Researcher: The target is a glutaredoxin family protein from Actinomycetes, possibly just one domain of it. The site spans a helix, the loop before it and neighbouring strands, and the binder is a nanobody.

Target sequence: MSHVVELMVRTTCGSCARVLEQITPVVQQAGAELKVRNVDEDAELAMEYGDRVPVVVIDGEEFSCWEVDNEELAQALME

Starting nanobody: DVQLVESGGGLVQAGGSLRLSCAASGFTSSIIAMYWGRQAPGKGREWVSGITVRIGYTYYASSVKGRFTISRDNAKNTLYLQMNNLKPEDTALYYCATVTDGGGPYGPDEYYWGQGTQVTVSS

Backbone model:
């Protein structure tokens, strides 16, 4: 079963860019879809995630914020 | 000195295309990501598109997705924005921005942006 991974980011967020580059090969290798959501263009996303970016969300459920462990992410995407 | 210089703006009719460029020079730290933003008269800044430098992942504001394409020339450190099917609401000052690692792996992130290039789309 393929997953949808969403990364919540803000504009000009260096840590967001680093996490995006970190997780991209893991998500691709798992055959999952990766979507980037910029909270600056969506007020509901900004309220929910805006002071905690970067946030990784898998299939609508928050997986992590600020930092990501790629081994844990890979394991989550195998389930 | 760090410089971001945009070019390629102009007057174009609705449905037309423009290609913007942003030349980056003078950086002593690693650029992590580059972005296009825009500001229409009397409005706040709106993000348009971003690209990460190491792997080249691109992403877009919903208002421009499918019409605009961000790209970068790694050899020249030049950012591009191909804008197709332009609409009057795309009229704005377009600027590029960068974020860097602050001069090393432990330095704070730093932001830079250019002065912008004007895009005017007539109906």
């Amino acid at each position: 079963m393929s997953h949808v991974v969403e990364l919540m980011v803000r504009t000009t967020c260096g840590s967001c860019a680093r996490v995006l580059e970190q997780i991209t090969p893991v998500v691709q290798q798992a055959g999952a879809e990766l979507k980037v959501r910029n909270v600056d263009e969506d007020a509901e996303l900004a309220m929910e995630y805006g002071d905690r970016v970067p946030v990784v969300v898998i299939d609508g459920e928050e997986f992590s914020c600020w930092e990501v462990d790629n081994e844990e992410l890979a394991q989550a995407l195998m389930e | 000195d760090v410089q971001l210089v945009e070019s390629g703006g102009g007057l174009v009719q609705a449905g037309g295309s423009l290609r913007l460029s942003c030349a980056a020079s003078g950086f002593t730290s690693s650029i992590i990501a580059m972005y296009w933003g825009r500001q229409a008269p009397g409005k706040g800044r709106e993000w348009v598109s971003g690209i990460t430098v190491r792997i080249g992942y691109t992403y877009y504001a919903s208002s421009v997705k499918g019409r605009f394409t961000i790209s970068r020339d790694n050899a020249k450190n030049t950012l591009y924005l191909q804008m197709n099917n332009l609409k009057p609401e795309d009229t704005a000052l377009y600027y590029c921005a960068t974020v860097t690692d602050g001069g090393g792996p432990y330095g704070p992130d730093e932001y830079y942006w250019g002065q912008g290039t004007q895009v005017t789309v007539s109906s």

How do they meet?

Modeller: Structures and binding outcomes here are all computed, with no experiment behind them. Numbering is sequential along each chain, not an antibody scheme. The binder's CDR2 residues T52 to I55 gather around target E21, while its Y57 and Y59 cover target L20 and V36. Binder I32 and D109 meet target R18, and binder Y35 and Y111 lie against target T12. Framework W47 and S62 reach target E41.

Researcher: Is R54K/D101L a gain-of-affinity change?

Modeller: No, predicted affinity falls sharply. Binder R54 forms a salt bridge with target E21, while D101 in CDR3 only grazes target R18. The variant has no reliable placement. Lysine keeps the charge but may not replace arginine's broad hydrogen-bonding group, though either edit could be responsible.

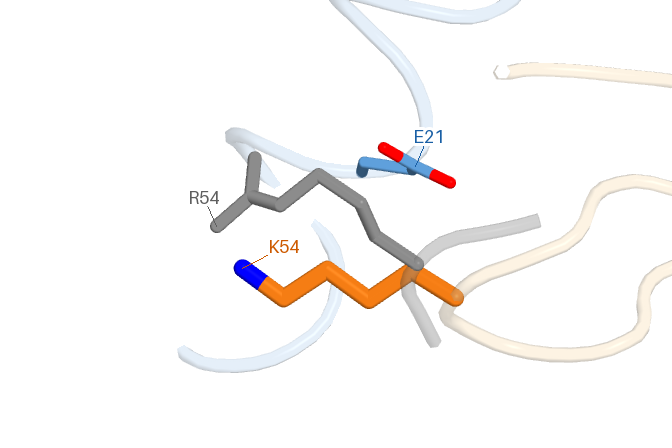
R54K beside target E21, with the old side chain gray, the new one orange and target residues blue. The close-ups each come from a single predicted structure, whose polar contacts are dashed; the text goes by what most predictions agree on, which may be fewer bonds.

Researcher: What's the likely effect of R54K/G56N?

Modeller: A large predicted loss against the start, with no dependable pose. Binder G56 only brushes target E21. The recurrence of R54K casts suspicion on lysine as a partner for that glutamate, without isolating it.

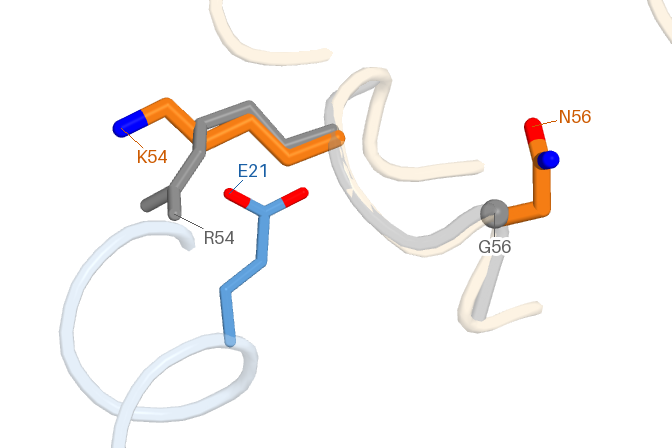
R54K/G56N laid onto the earlier design's pose, beside target E21.

Researcher: Briefly: I32V/D101L and binding?

Modeller: Predicted to impair it. I32 in CDR1 rests against target R18, and valine, a carbon shorter, may reach it less well. Leucine also removes a negative charge near that arginine. The new contacts are too uncertain to tell which matters.

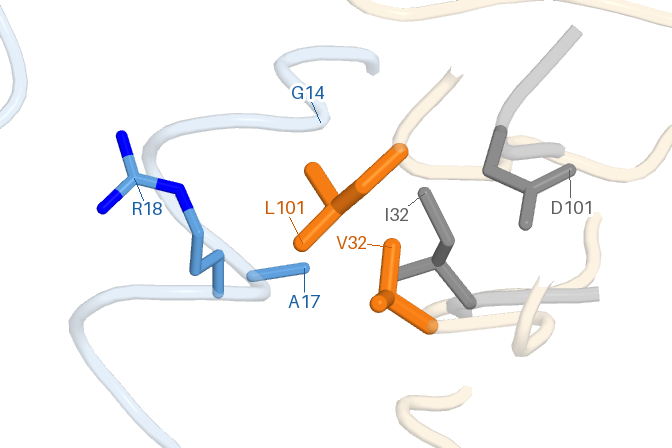
I32V/D101L near target G14, A17 and R18.

Researcher: Does I32D/T52K raise affinity?

Modeller: No, it reduces predicted affinity, and no clear pose emerges. Binder T52 fits against target A17, L20 and E21 and hydrogen-bonds to the glutamate, so lysine may be too long. Aspartate could pair with target R18 but gives up isoleucine's nonpolar surface.

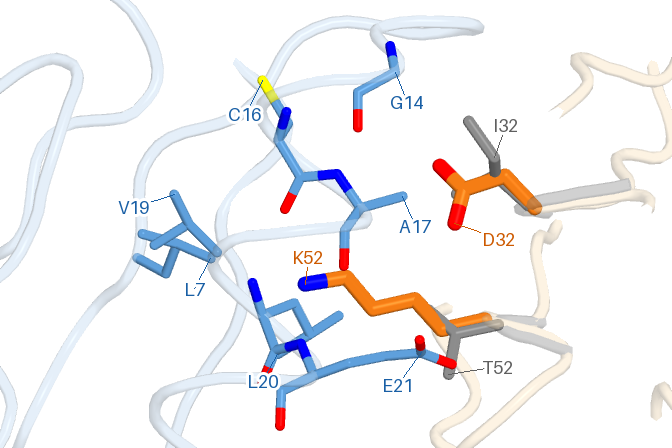
I32D/T52K laid onto the earlier pose, with target residues including A17, L20 and E21.

Researcher: What should we expect from R54H/D109E?

Modeller: A loss in modelled binding. Binder H54 keeps the backbone hydrogen bond and packing with target E21 but loses the salt bridge, as suits a mostly neutral side chain. Binder E109 trades the bridge to target R18 for contact with target G14 and S15, including a hydrogen bond to the S15 backbone. Binder Y57 also leaves target L34. The new contacts apparently don't compensate.

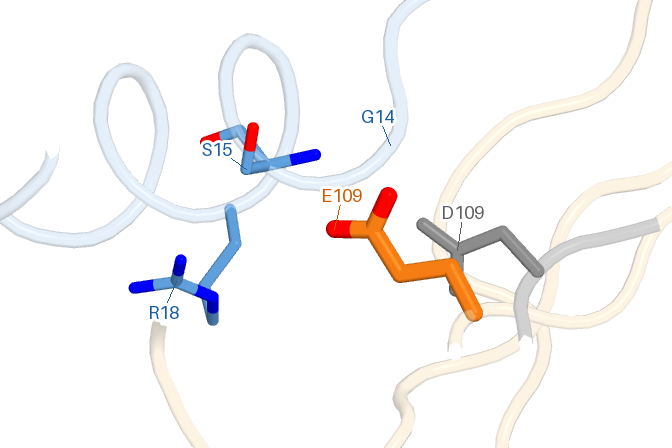
D109E with target G14, S15 and R18.

Researcher: In short, V53I/R54S and binding?

Modeller: Predicted to impair it badly, leaving the pose unresolved. Binder V53 holds target E21 through its backbone, which isoleucine could also do. Serine cannot replace arginine's salt bridge, making it the likelier cause.

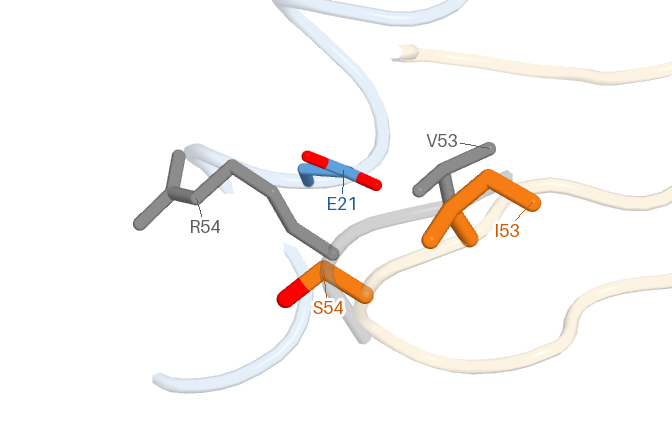
V53I/R54S beside target E21.

Researcher: Is T52H/Y111S a gain in affinity?

Modeller: No, computed affinity drops steeply, with no trustworthy pose. Histidine may crowd the target helix where threonine fits, while serine removes the CDR3 ring lying on target T12. Their effects can't be separated.

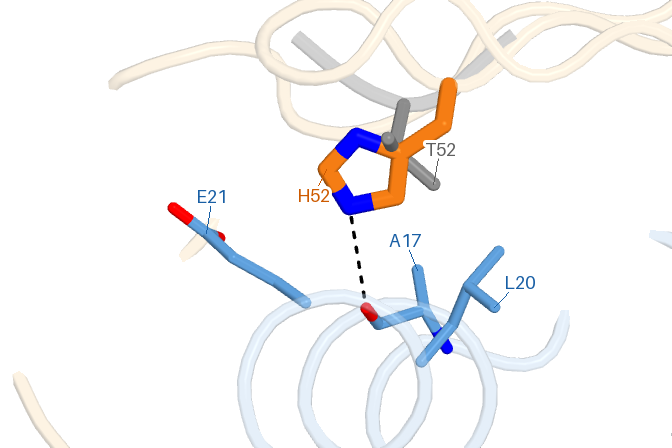
T52H against target A17, L20 and E21.

Researcher: What's the likely effect of Y35N/T52R?

Modeller: A predicted loss, and the nanobody sits differently. Binder R52 leaves the E21 patch, forming a salt bridge with target D51 and hydrogen bonds to the backbone of target A46 and M47. Binder position 35 moves from target T12 to W66. Arginine may not fit the original site, and its new partners bring no net benefit.

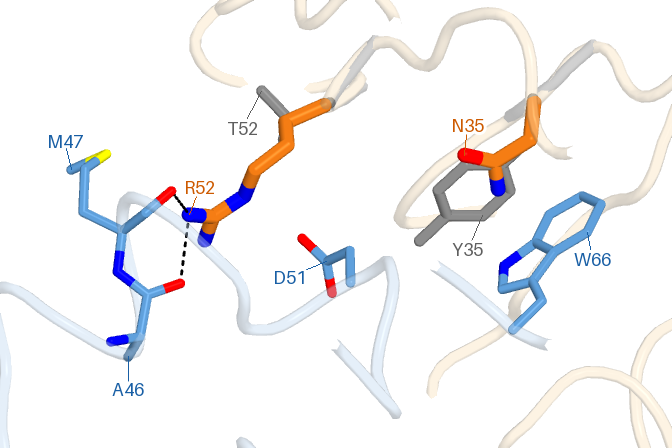
Y35N/T52R with the old binder laid onto the new pose, near target A46, M47, D51 and W66.

Researcher: Briefly: Y59V/D109A and binding?

Modeller: Expected to impair it severely. Valine removes the ring covering target L20 and V36, and alanine removes the charge paired with target R18. No firm pose remains, perhaps because separate anchors weaken together.

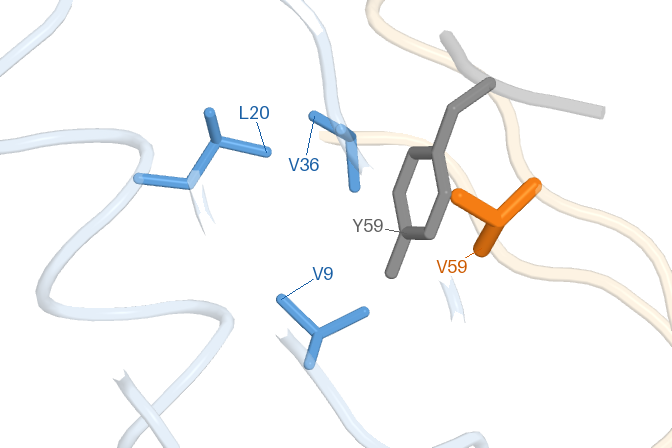
Y59V near target V9, L20 and V36.

Researcher: Does I55L/D109I improve affinity?

Modeller: No, predicted affinity is much lower and the placement uncertain. Binder I55 nestles against target E21 and T24, where leucine's different branching may fit less well. Isoleucine at binder position 109 cannot form the salt bridge to target R18.

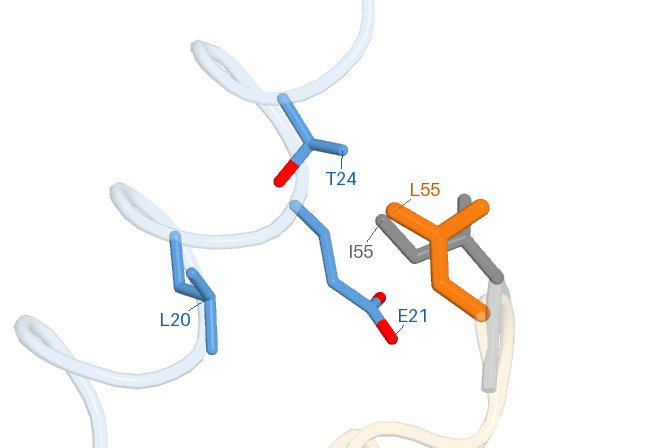
I55L beside target L20, E21 and T24.

Researcher: What is Y35S/Y59M likely to do?

Modeller: Weaken predicted binding. Binder S35 only skims target T12, and binder M59 only skims target V36, no longer covering L20. Binder Y57 also loses its hydrogen bond to the target L34 backbone. Both rings seem to supply surface that these replacements lack.

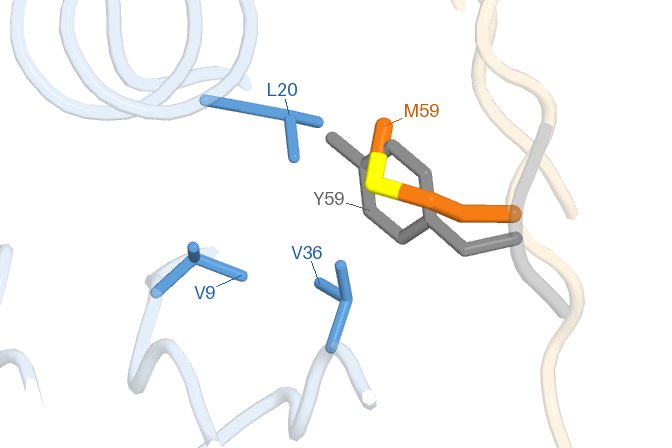
Y59M near target V9, L20 and V36.

Researcher: Briefly: Y57F/Y111V and binding?

Modeller: Predicted to improve it greatly, so this replaces the start as the running best. Without the hydroxyl, binder F57 gives up the hydrogen bond to the target L34 backbone, but still packs against target L20, L34 and V36 and adds T24. This largely nonpolar patch may prefer a plain ring.

Binder V111 stays on target T12, where binder W113 and V99 now join it, the latter leaving target G14. Binder Y35 adds target T11. The smaller valine plausibly lets its neighbours close around the loop, though neither edit can take sole credit.

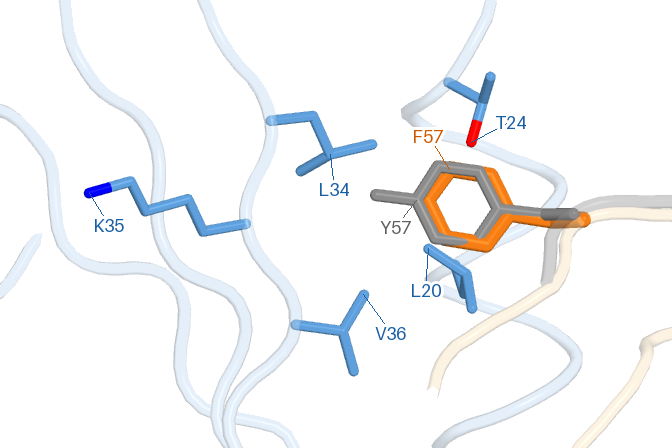
Y57F among target L20, T24, L34, K35 and V36.

Researcher: On that background, is T52Y/Y59M a gain in affinity?

Modeller: No, modelled affinity falls a long way. Binder Y52 contacts target C16, A17 and L20 but loses threonine's hydrogen bond to target E21, and the backbones of binder R54 and I55 release that glutamate too. Binder I32 slips from target R18 to G14, and binder M59 scarcely reaches target V9 and V36. The bulky new ring may pry CDR2 away.

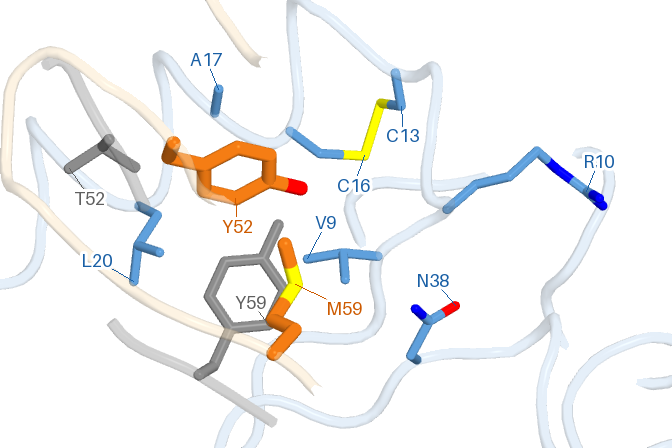
T52Y/Y59M with target residues including V9, C16, A17 and L20.

Researcher: What's the likely effect of I55H/V99L?

Modeller: A large predicted loss. Binder H55 adds hydrogen bonds to target E21 and lies against target T24 and P25, but binder R54 loses its salt bridge. Binder L99 shifts from target T12 to G14, and binder Y35 also loses T12. Histidine may compete with arginine while leucine disturbs the loop packing.

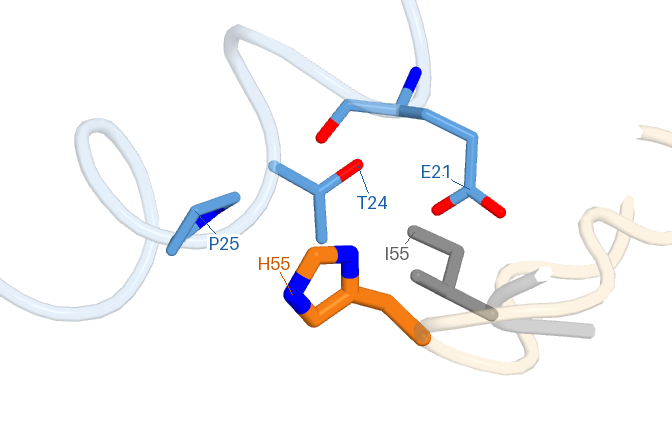
I55H with target E21, T24 and P25.

Researcher: In short, G56N/T100A and binding?

Modeller: Predicted to improve it, so both edits join the running best. Binder G56 brushes target E21, whereas N56 makes no lasting target contact, and nor does binder position 100 before or after. The contacts don't explain the gain. It does suggest that lysine is the trouble in R54K/G56N, although the background differs.

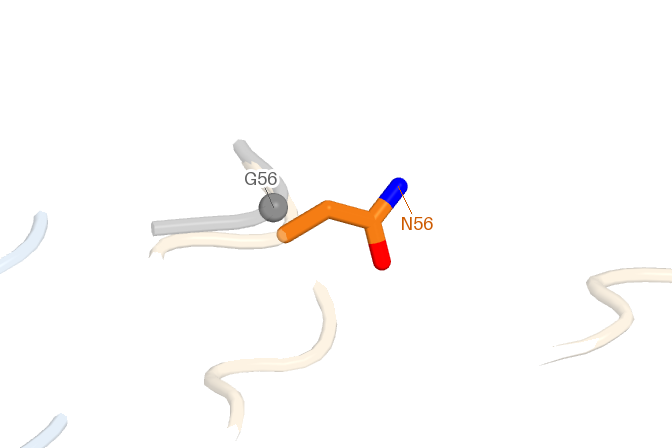
G56N, with no target residue close enough to draw.

Researcher: Does T52N/I55S raise affinity?

Modeller: No, it greatly reduces predicted affinity, with no convincing pose. Asparagine can hydrogen-bond but may miss threonine's geometry at target E21, and serine sheds the bulk that isoleucine sets against target E21 and T24.

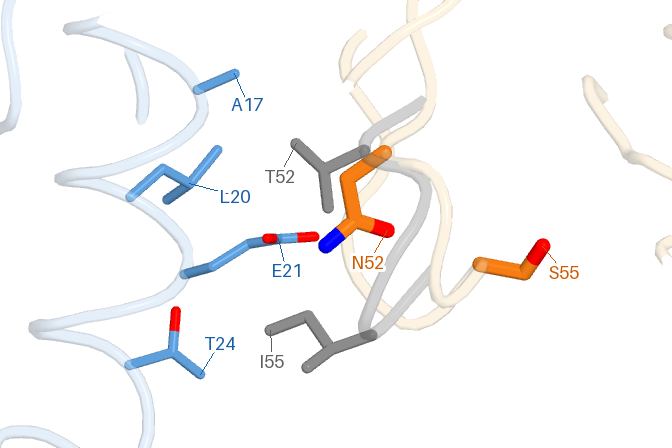
T52N/I55S laid onto the earlier pose, near target A17, L20, E21 and T24.

Researcher: What should we expect from D101E/V111I?

Modeller: No real change in predicted binding, so neither is kept. Binder E101 still only grazes target R18, and binder I111 rests on target T12 as valine does. Binder I32 adds target G14 without evident benefit. Both conservative edits seem tolerated.

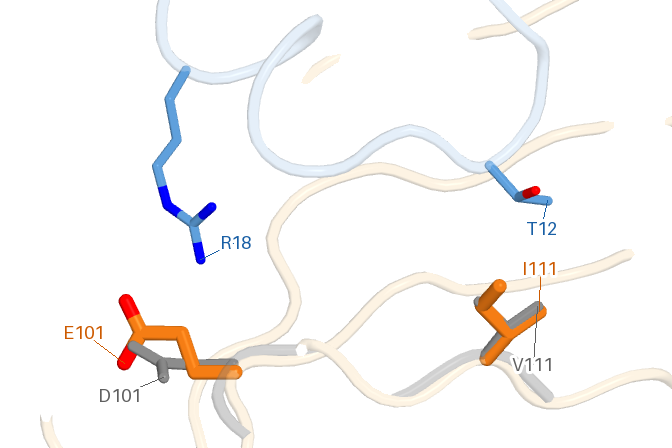
D101E/V111I with target T12 and R18.

Researcher: Briefly: Y35F/T52I and binding?

Modeller: Predicted to impair it heavily, leaving no reliable pose. Each edit removes a hydroxyl. That of binder T52 bonds to target E21, whereas binder Y35 simply packs against target T11 and T12, so T52I is the likelier cause, though unproven.

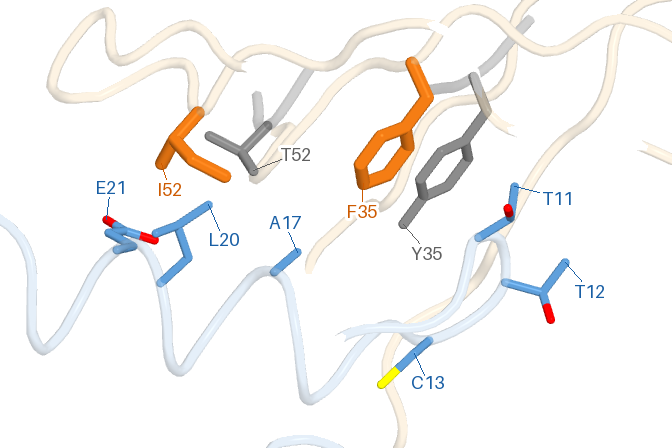
Y35F/T52I with target T11, T12, C13, A17, L20 and E21.

Researcher: Which design is best overall?

Modeller: The one carrying G56N/Y57F/T100A/Y111V, with a confidently modelled interface and far better predicted binding than the start.

Final nanobody: DVQLVESGGGLVQAGGSLRLSCAASGFTSSIIAMYWGRQAPGKGREWVSGITVRINFTYYASSVKGRFTISRDNAKNTLYLQMNNLKPEDTALYYCATVADGGGPYGPDEVYWGQGTQVTVSS

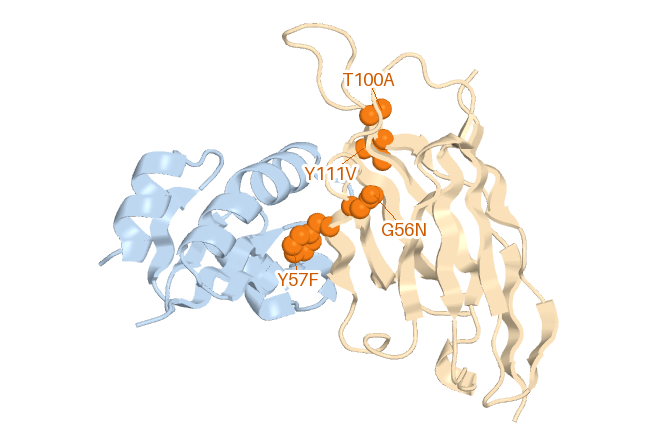
The whole final complex, target pale blue and binder pale orange, with side chains that differ from the start as orange spheres.

Researcher: What does this target want from a binder?

Modeller: The predictions favor a CDR2 wrapped around target E21, with a small hydroxyl-bearing T52, a salt-bridging R54, a nonpolar I55 and backbone hydrogen bonds. They favor aromatic binder residues, F57 and Y59, over target L20 and V36. Around target T12, they favor valine or isoleucine at binder position 111, alongside Y35, V99 and W113. The best design also keeps I32 and D109 on target R18, and W47 and S62 on target E41.

Because the edits come in pairs, these individual preferences are inferences. The predictions argue against enlarging binder position 52, giving up the salt bridges to target E21 or R18, removing the rings at binder positions 35 and 59, and adding hydrogen bonds at the expense of existing packing and charge pairs.